# Side-chain replacements in a minibinder against a Xanthomonadaceae nucleotidyltransferase domain protein

The target was a polymerase beta nucleotidyltransferase domain-containing protein from Xanthomonadaceae, and the sequence used may represent one domain of it.

Target sequence: MDLEVIEAVLLKWARQEPIIAKIHLFGSRLRGDHRPDSDIDIAVELDLSAAPGVDFSDGFATFSRYSEHWEAELAQRLPIPVDLEFYHGPEETPILHAGLERSGKLIYEKFR

The site centred on a target helix bearing Phe60, Ala61, Phe63, Ser64, Arg65, Ser67, Glu68 and Glu71. Around it lay a loop from Val54 to Ser57, a strand carrying Asp83, Leu84 and Phe86, the segment from Glu92 to Leu96, and the loop residue Asp39. The surface thus offered both nonpolar patches and a group of acidic side chains.

Starting sequence of the 72-residue minibinder: MTPERRRFDRLRRRMEAAVAIIGPGDDGELKRRLFREYEDEPPSEALLPNLEAAVLYLERQARRAERRAARQ

The binder faced the site with its second and third helices. From helix 2, Asp26 hydrogen-bonded to the backbone of target Ile95 and Leu96, while Leu30, Lys31, Leu34 and Tyr38 lay against target Phe86, Phe60, Ser57 and Phe56, respectively. Helix 3 set Ala53, Ala54 and Tyr57 against the target helix, and its Arg60 and Arg64 formed salt bridges with the acidic residues.

All structures were predicted, and each outcome came from comparing computed interfaces rather than from measurement. Every mutant was built on the running best and judged against it.

## Helix 3 and the loop before it

The A54I/R64K mutant had a far stronger modelled interaction than the starting design. Binder Ala54 had touched only target Phe60, whereas the larger isoleucine reached both Phe60 and Ala61. Binder Lys64 kept the arginine's salt bridges to target Glu71 and Asp83, although it no longer packed against Asp83. Elsewhere, binder Asn50 gained a hydrogen bond to the backbone of target Phe56, and binder Leu30, Tyr38 and Ala53 lost some packing. Better filling of a nonpolar patch by isoleucine is a plausible cause, but neither replacement was tested alone. Both were carried forward in the new running best.

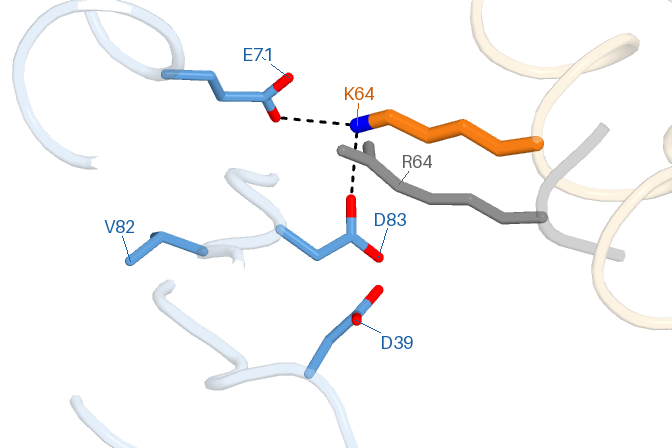
R64K is shown with the old side chain in gray, the new one in orange, and target Asp39, Glu71, Val82 and Asp83 in blue. Only one of the repeated predictions is pictured each time, with dashes for its possible hydrogen bonds; only those that persist from model to model count as bonds in the text.

A46R left the modelled interaction about the same. In the binder loop before helix 3, arginine rested on target Phe56 as alanine had. Binder Tyr38 picked up a hydrogen bond to the backbone of that phenylalanine, without evident benefit, and the replacement was not kept.

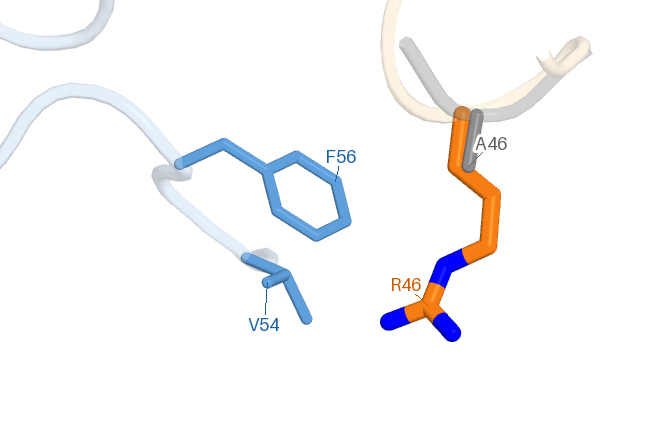
A46R is shown beside target Val54 and Phe56.

With A46E, the predicted interaction was also essentially unchanged. Glutamate preserved the contact with target Phe56, and no other contact shifted. Because a small neutral residue and both charges fared alike, charge at binder position 46 appeared to matter little. Alanine stayed in place.

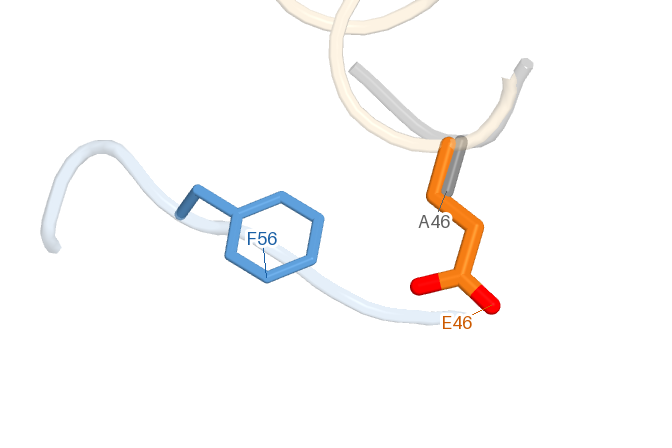
A46E is shown beside target Phe56.

The modelled interaction became weaker with A53R. Binder Ala53, on helix 3, had packed against target Arg65, and arginine kept that contact while bringing two positive charges together. The hydrogen bond from binder Asn50 to the target Phe56 backbone was lost, although binder Tyr38 gained one to the same residue. Charge repulsion probably contributed to the decline, perhaps along with this exchange of bonds.

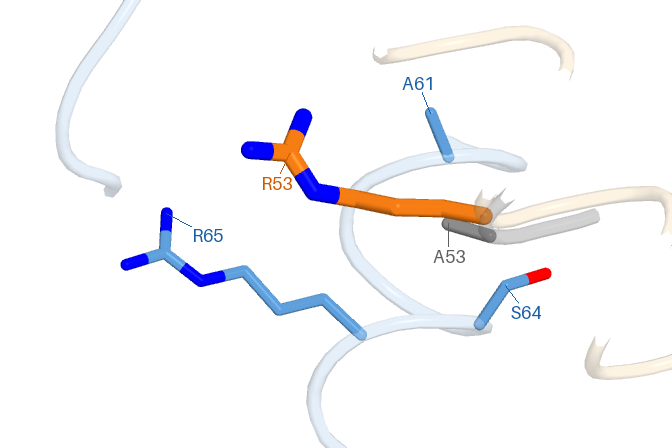
A53R is shown with target Ala61, Ser64 and Arg65.

## The target helix and its neighbouring loop

Y57M weakened the computed interaction. Binder Tyr57, in the middle of helix 3, had spanned target Phe63, Ser64 and Ser67, but methionine reached only Ser64. A flexible nonpolar chain evidently could not cover the helix surface as the broad, flat ring did.

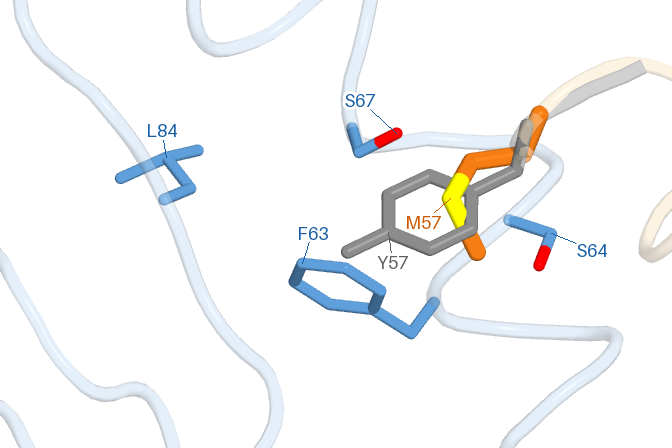
Y57M is shown with target Phe63, Ser64, Ser67 and Leu84.

The L34Q mutant was predicted to interact more weakly as well. Binder Leu34, on helix 2, had only grazed target Ser57, and glutamine packed against it more fully, so the contacts did not explain the loss. One possibility is that partly burying an amide without a hydrogen-bond partner cost more than the added contact returned.

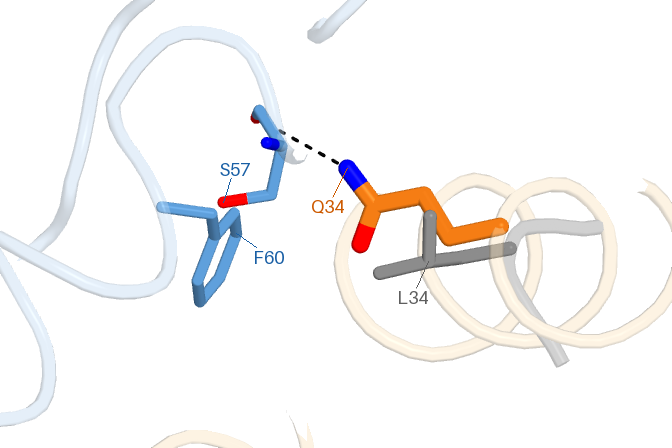
L34Q is shown with target Ser57 and Phe60.

N50Q made the modelled interaction stronger. Near the start of helix 3, binder Asn50 had hydrogen-bonded to the backbone of target Val54 and Phe56 and touched target Ala61. Glutamine retained all of this and also packed against Phe56. Its extra methylene group probably let it lie along the target loop while still presenting an amide to the backbone. The running best now carried N50Q/A54I/R64K.

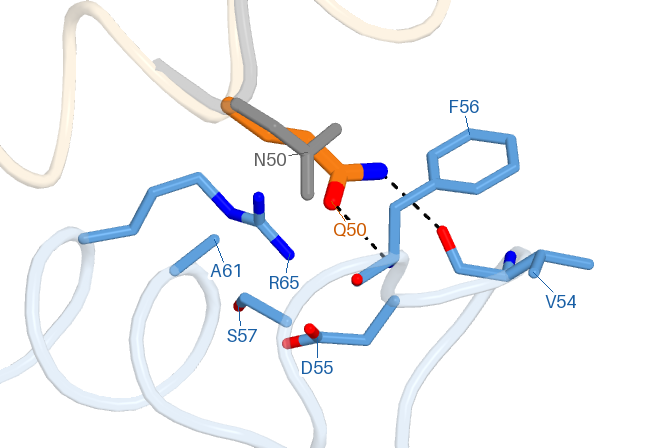
N50Q is shown with the target loop from Val54 to Ser57, and with target Ala61 and Arg65.

## The middle of helix 3

R60P/Q61E gave a far weaker modelled interaction. Binder Arg60 had hydrogen-bonded to target Ser67 and formed both packing and a salt bridge with target Glu68, whereas proline made no lasting contact. Proline also lacks the backbone NH that a helix uses for its internal hydrogen bonds. Next to it, binder Gln61 had lightly touched target Asp83, and glutamate placed a negative charge near that acid. Either replacement could have been harmful, and their shares could not be separated.

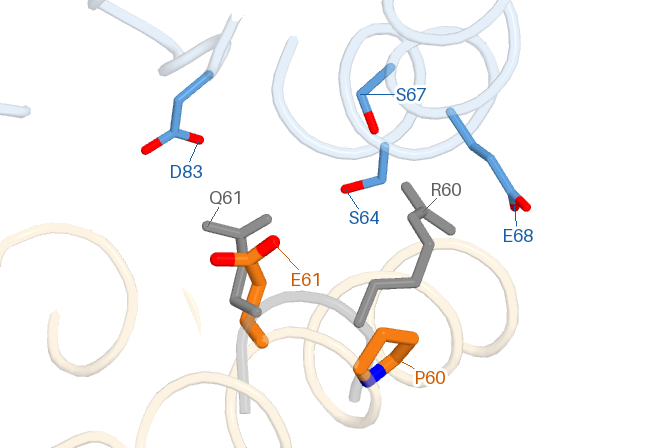
R60P/Q61E is shown with target Ser64, Ser67, Glu68 and Asp83.

The predicted interaction also weakened greatly with I54W/Q61R. Binder Trp54 kept the isoleucine's contacts with target Phe60 and Ala61 and added packing and a hydrogen bond to target Ser57. Binder Arg61 merely brushed target Asp83, as glutamine had, along with Glu85, and formed no salt bridge. The contacts alone did not account for the outcome. The indole may have been too bulky for the space between the helices, although an effect of the arginine could not be excluded.

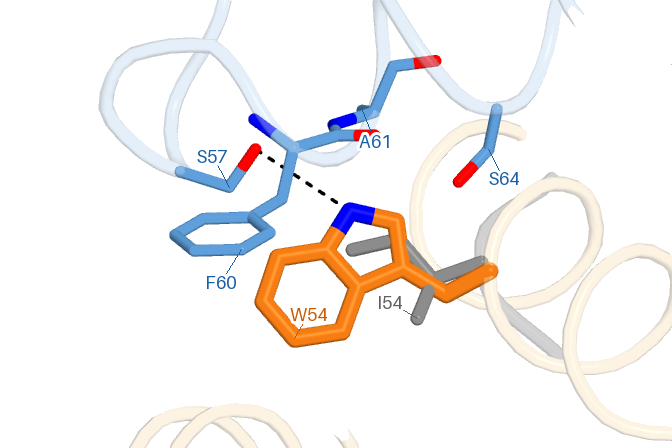
I54W is shown with target Ser57, Phe60, Ala61 and Ser64.

In the Y57S mutant, the modelled interaction was weaker. Serine at binder position 57 touched target Ser64 but gave up the tyrosine's contacts with target Phe63 and Ser67. A small polar residue thus lost the same contacts as methionine, which suggested that a hydroxyl group was no substitute for the reach of the ring.

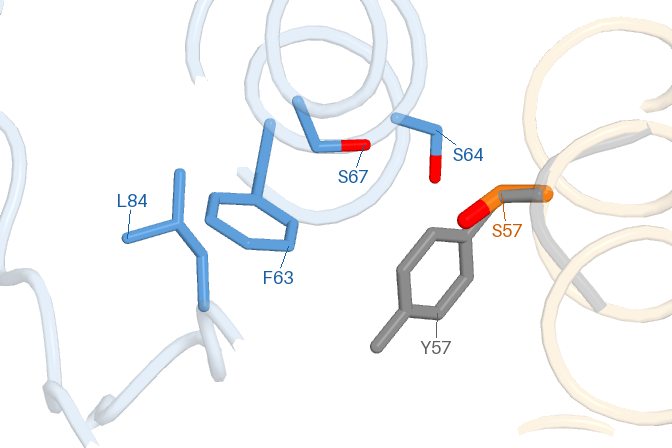
Y57S is shown with target Phe63, Ser64, Ser67 and Leu84.

G25N/Y57Q likewise reduced the computed strength of the interaction. In the loop before binder helix 2, asparagine made only the marginal contact with target Ile95 that glycine had made. Binder Gln57 retained target Ser64 alone among the tyrosine's partners, and binder Arg60 lost its hydrogen bond to target Ser67. Given the single replacements of the tyrosine, removal of the ring was the likelier cause, though G25N was not tested separately.

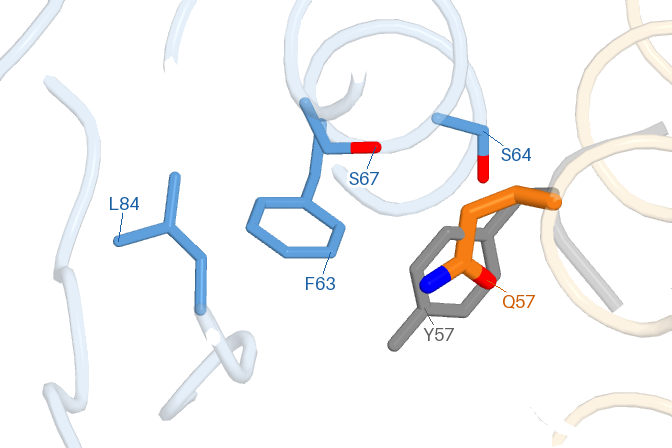
Y57Q is shown with target Phe63, Ser64, Ser67 and Leu84.

I54Y made the modelled interaction far weaker. Tyrosine at binder position 54 still touched target Phe60 but lost the isoleucine's contact with target Ala61, and binder Lys31 no longer packed against Phe60. This single replacement supported the reading of the tryptophan mutant: the position seemed to suit a compact aliphatic side chain, with too little room for a large ring.

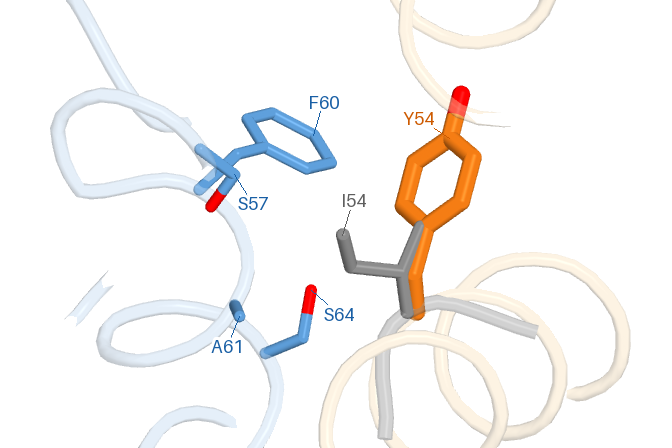
I54Y is shown with target Ser57, Phe60, Ala61 and Ser64.

## The flanks of the target helix

R12E/Y38H had no appreciable effect on the predicted interaction. Binder position 12, on helix 1, made no persistent contact with the target as either arginine or glutamate. On helix 2, histidine lost the faint contact of Tyr38 with target Phe56, and binder Leu30 ceased to pack against target Glu92. These contacts appeared to contribute little, and the running best was retained.

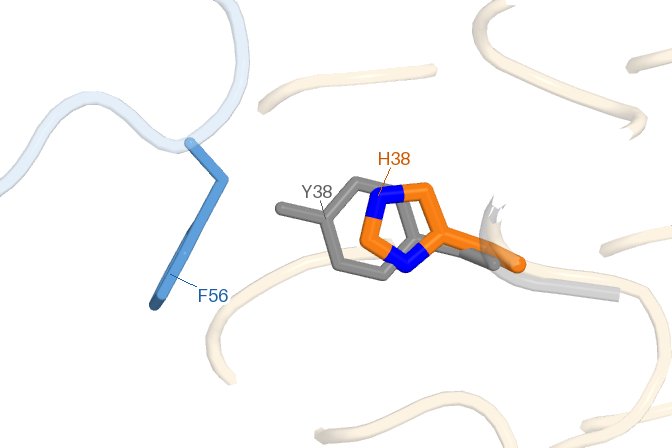
Y38H is shown beside target Phe56.

The modelled interaction held about steady with K31R. Arginine on binder helix 2 lay against target Phe60 as lysine had, and binder Ala53 gained packing against target Arg65. The two long, positively charged side chains seemed interchangeable here, and lysine remained.

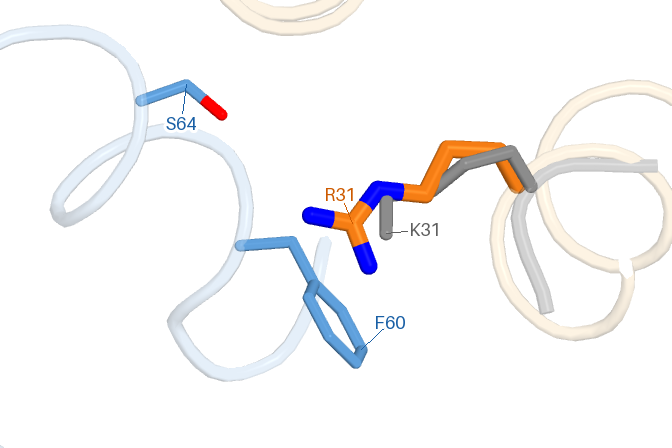
K31R is shown with target Phe60 and Ser64.

Q61N also left the computed interaction much as it was. The shorter asparagine gave up the glancing contact between binder Gln61 and target Asp83, which suggested that this contact added little. The replacement was not carried forward.

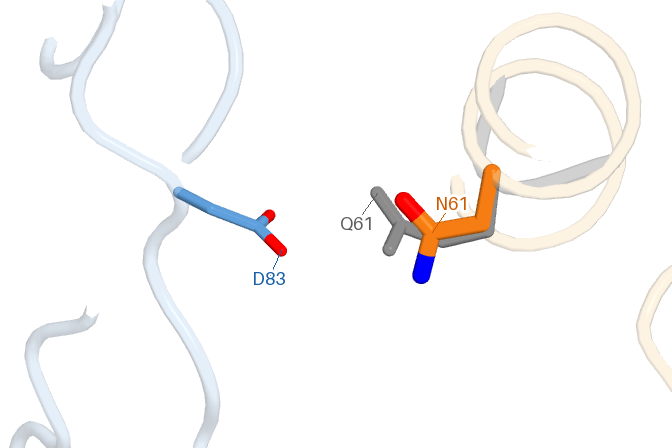
Q61N is shown beside target Asp83.

## The binding faces of helices 2 and 3

For Y57V/R68Y, the modelled interaction was far weaker. Binder Val57 kept only target Ser64, losing Phe63 and Ser67. Near the end of helix 3, binder Arg68 had formed a salt bridge with target Asp39, whereas tyrosine found no stable partner. Binder Lys64 also lost its salt bridge to target Glu71. The decline exceeded those of the single replacements at position 57, consistent with an added cost from the lost charge pairs, although neither replacement was isolated.

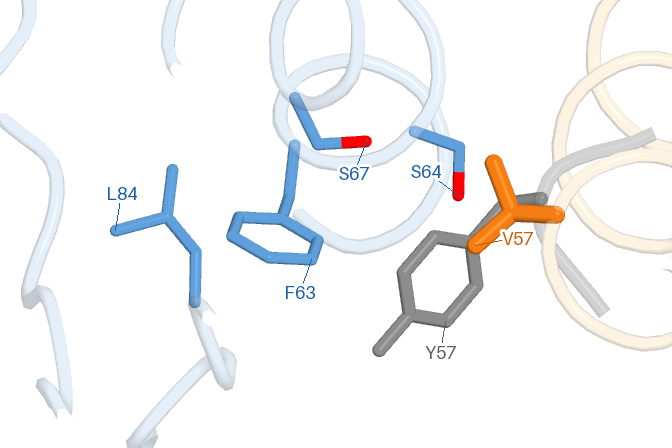
Y57V is shown with target Phe63, Ser64, Ser67 and Leu84.

K31A made the modelled interaction far stronger. Binder Lys31 had packed against target Phe60, which alanine scarcely reached, so the new contacts arose elsewhere. Binder Asp27 now lay against target Phe60, binder Leu30 against target Phe86, and binder Ala53 against target Arg65. Removing the long side chain may have let helix 2 settle closer to the target, or avoided the cost of holding a charge in nonpolar surroundings. Both explanations fit the similar behaviour of lysine and arginine. This mutant became the running best.

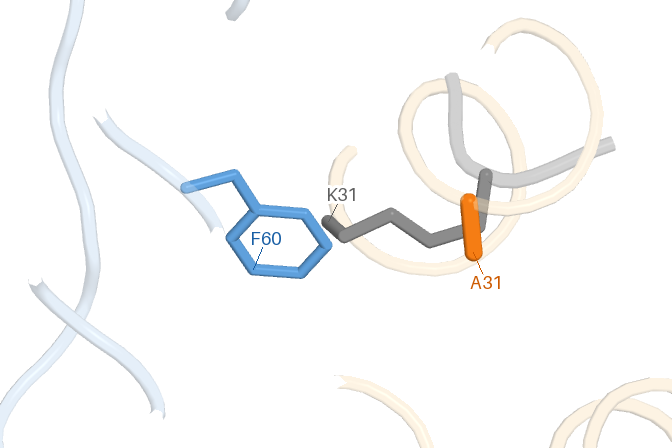
K31A is shown beside target Phe60.

D26V/Y57I greatly weakened the predicted interaction. Binder Asp26 had packed against target Thr93 and Ile95 and hydrogen-bonded to the backbone of Ile95 and Leu96. Binder Tyr57 had covered target Phe60, Phe63, Ser64 and Ser67. The mutant could not be placed reliably on the target, so its contacts were unknown. Valine has no side-chain hydrogen-bond acceptor and isoleucine has no ring, so two anchoring points may have been lost together, but the effect of D26V alone was not established.

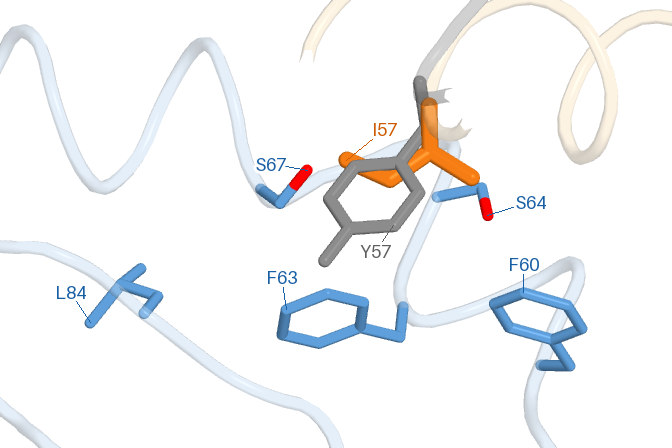
Y57I is shown with target Phe60, Phe63, Ser64, Ser67 and Leu84.

## The whole interface

The best design overall was K31A/N50Q/A54I/R64K. Its interface was predicted with confidence, and its modelled interaction was far stronger than that of the starting design.

Final sequence: MTPERRRFDRLRRRMEAAVAIIGPGDDGELARRLFREYEDEPPSEALLPQLEAIVLYLERQARKAERRAARQ

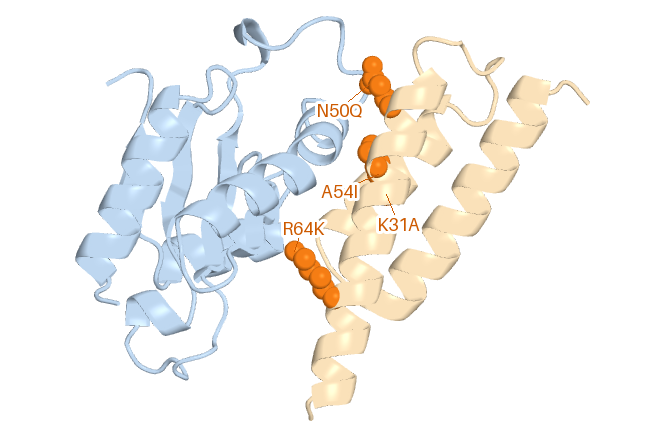
The final complex is shown with the target in pale blue, the binder in pale orange, and the side chains that differ from the start as orange spheres.

The predictions favoured a binder whose side chains closely matched the space along the target helix. At the centre, this meant tyrosine at binder position 57, spread across target Phe60, Phe63, Ser64 and Ser67, and isoleucine at position 54 against target Phe60 and Ala61. Alanine was preferred to long basic residues at binder positions 31 and 53. Glutamine at position 50 combined backbone hydrogen bonds with packing on the target loop, and leucine was preferred to glutamine at position 34.

Around this centre, the favoured design kept binder Asp26 on the backbone of target Ile95 and Leu96, and directed binder Arg60, Lys64 and Arg68 toward target Glu68, Glu71, Asp83 and Asp39. These binder positions were changed only in double mutants, so their individual importance was less certain. Binder positions 12, 38 and 46 tolerated the replacements tried, and position 61 tolerated asparagine.

The predictions disfavoured removing the ring at binder position 57, placing a large aromatic residue at position 54, and setting a positive charge against target Arg65. On the evidence of one double mutant, they also argued against combining a proline within helix 3 with an acidic residue beside target Asp83.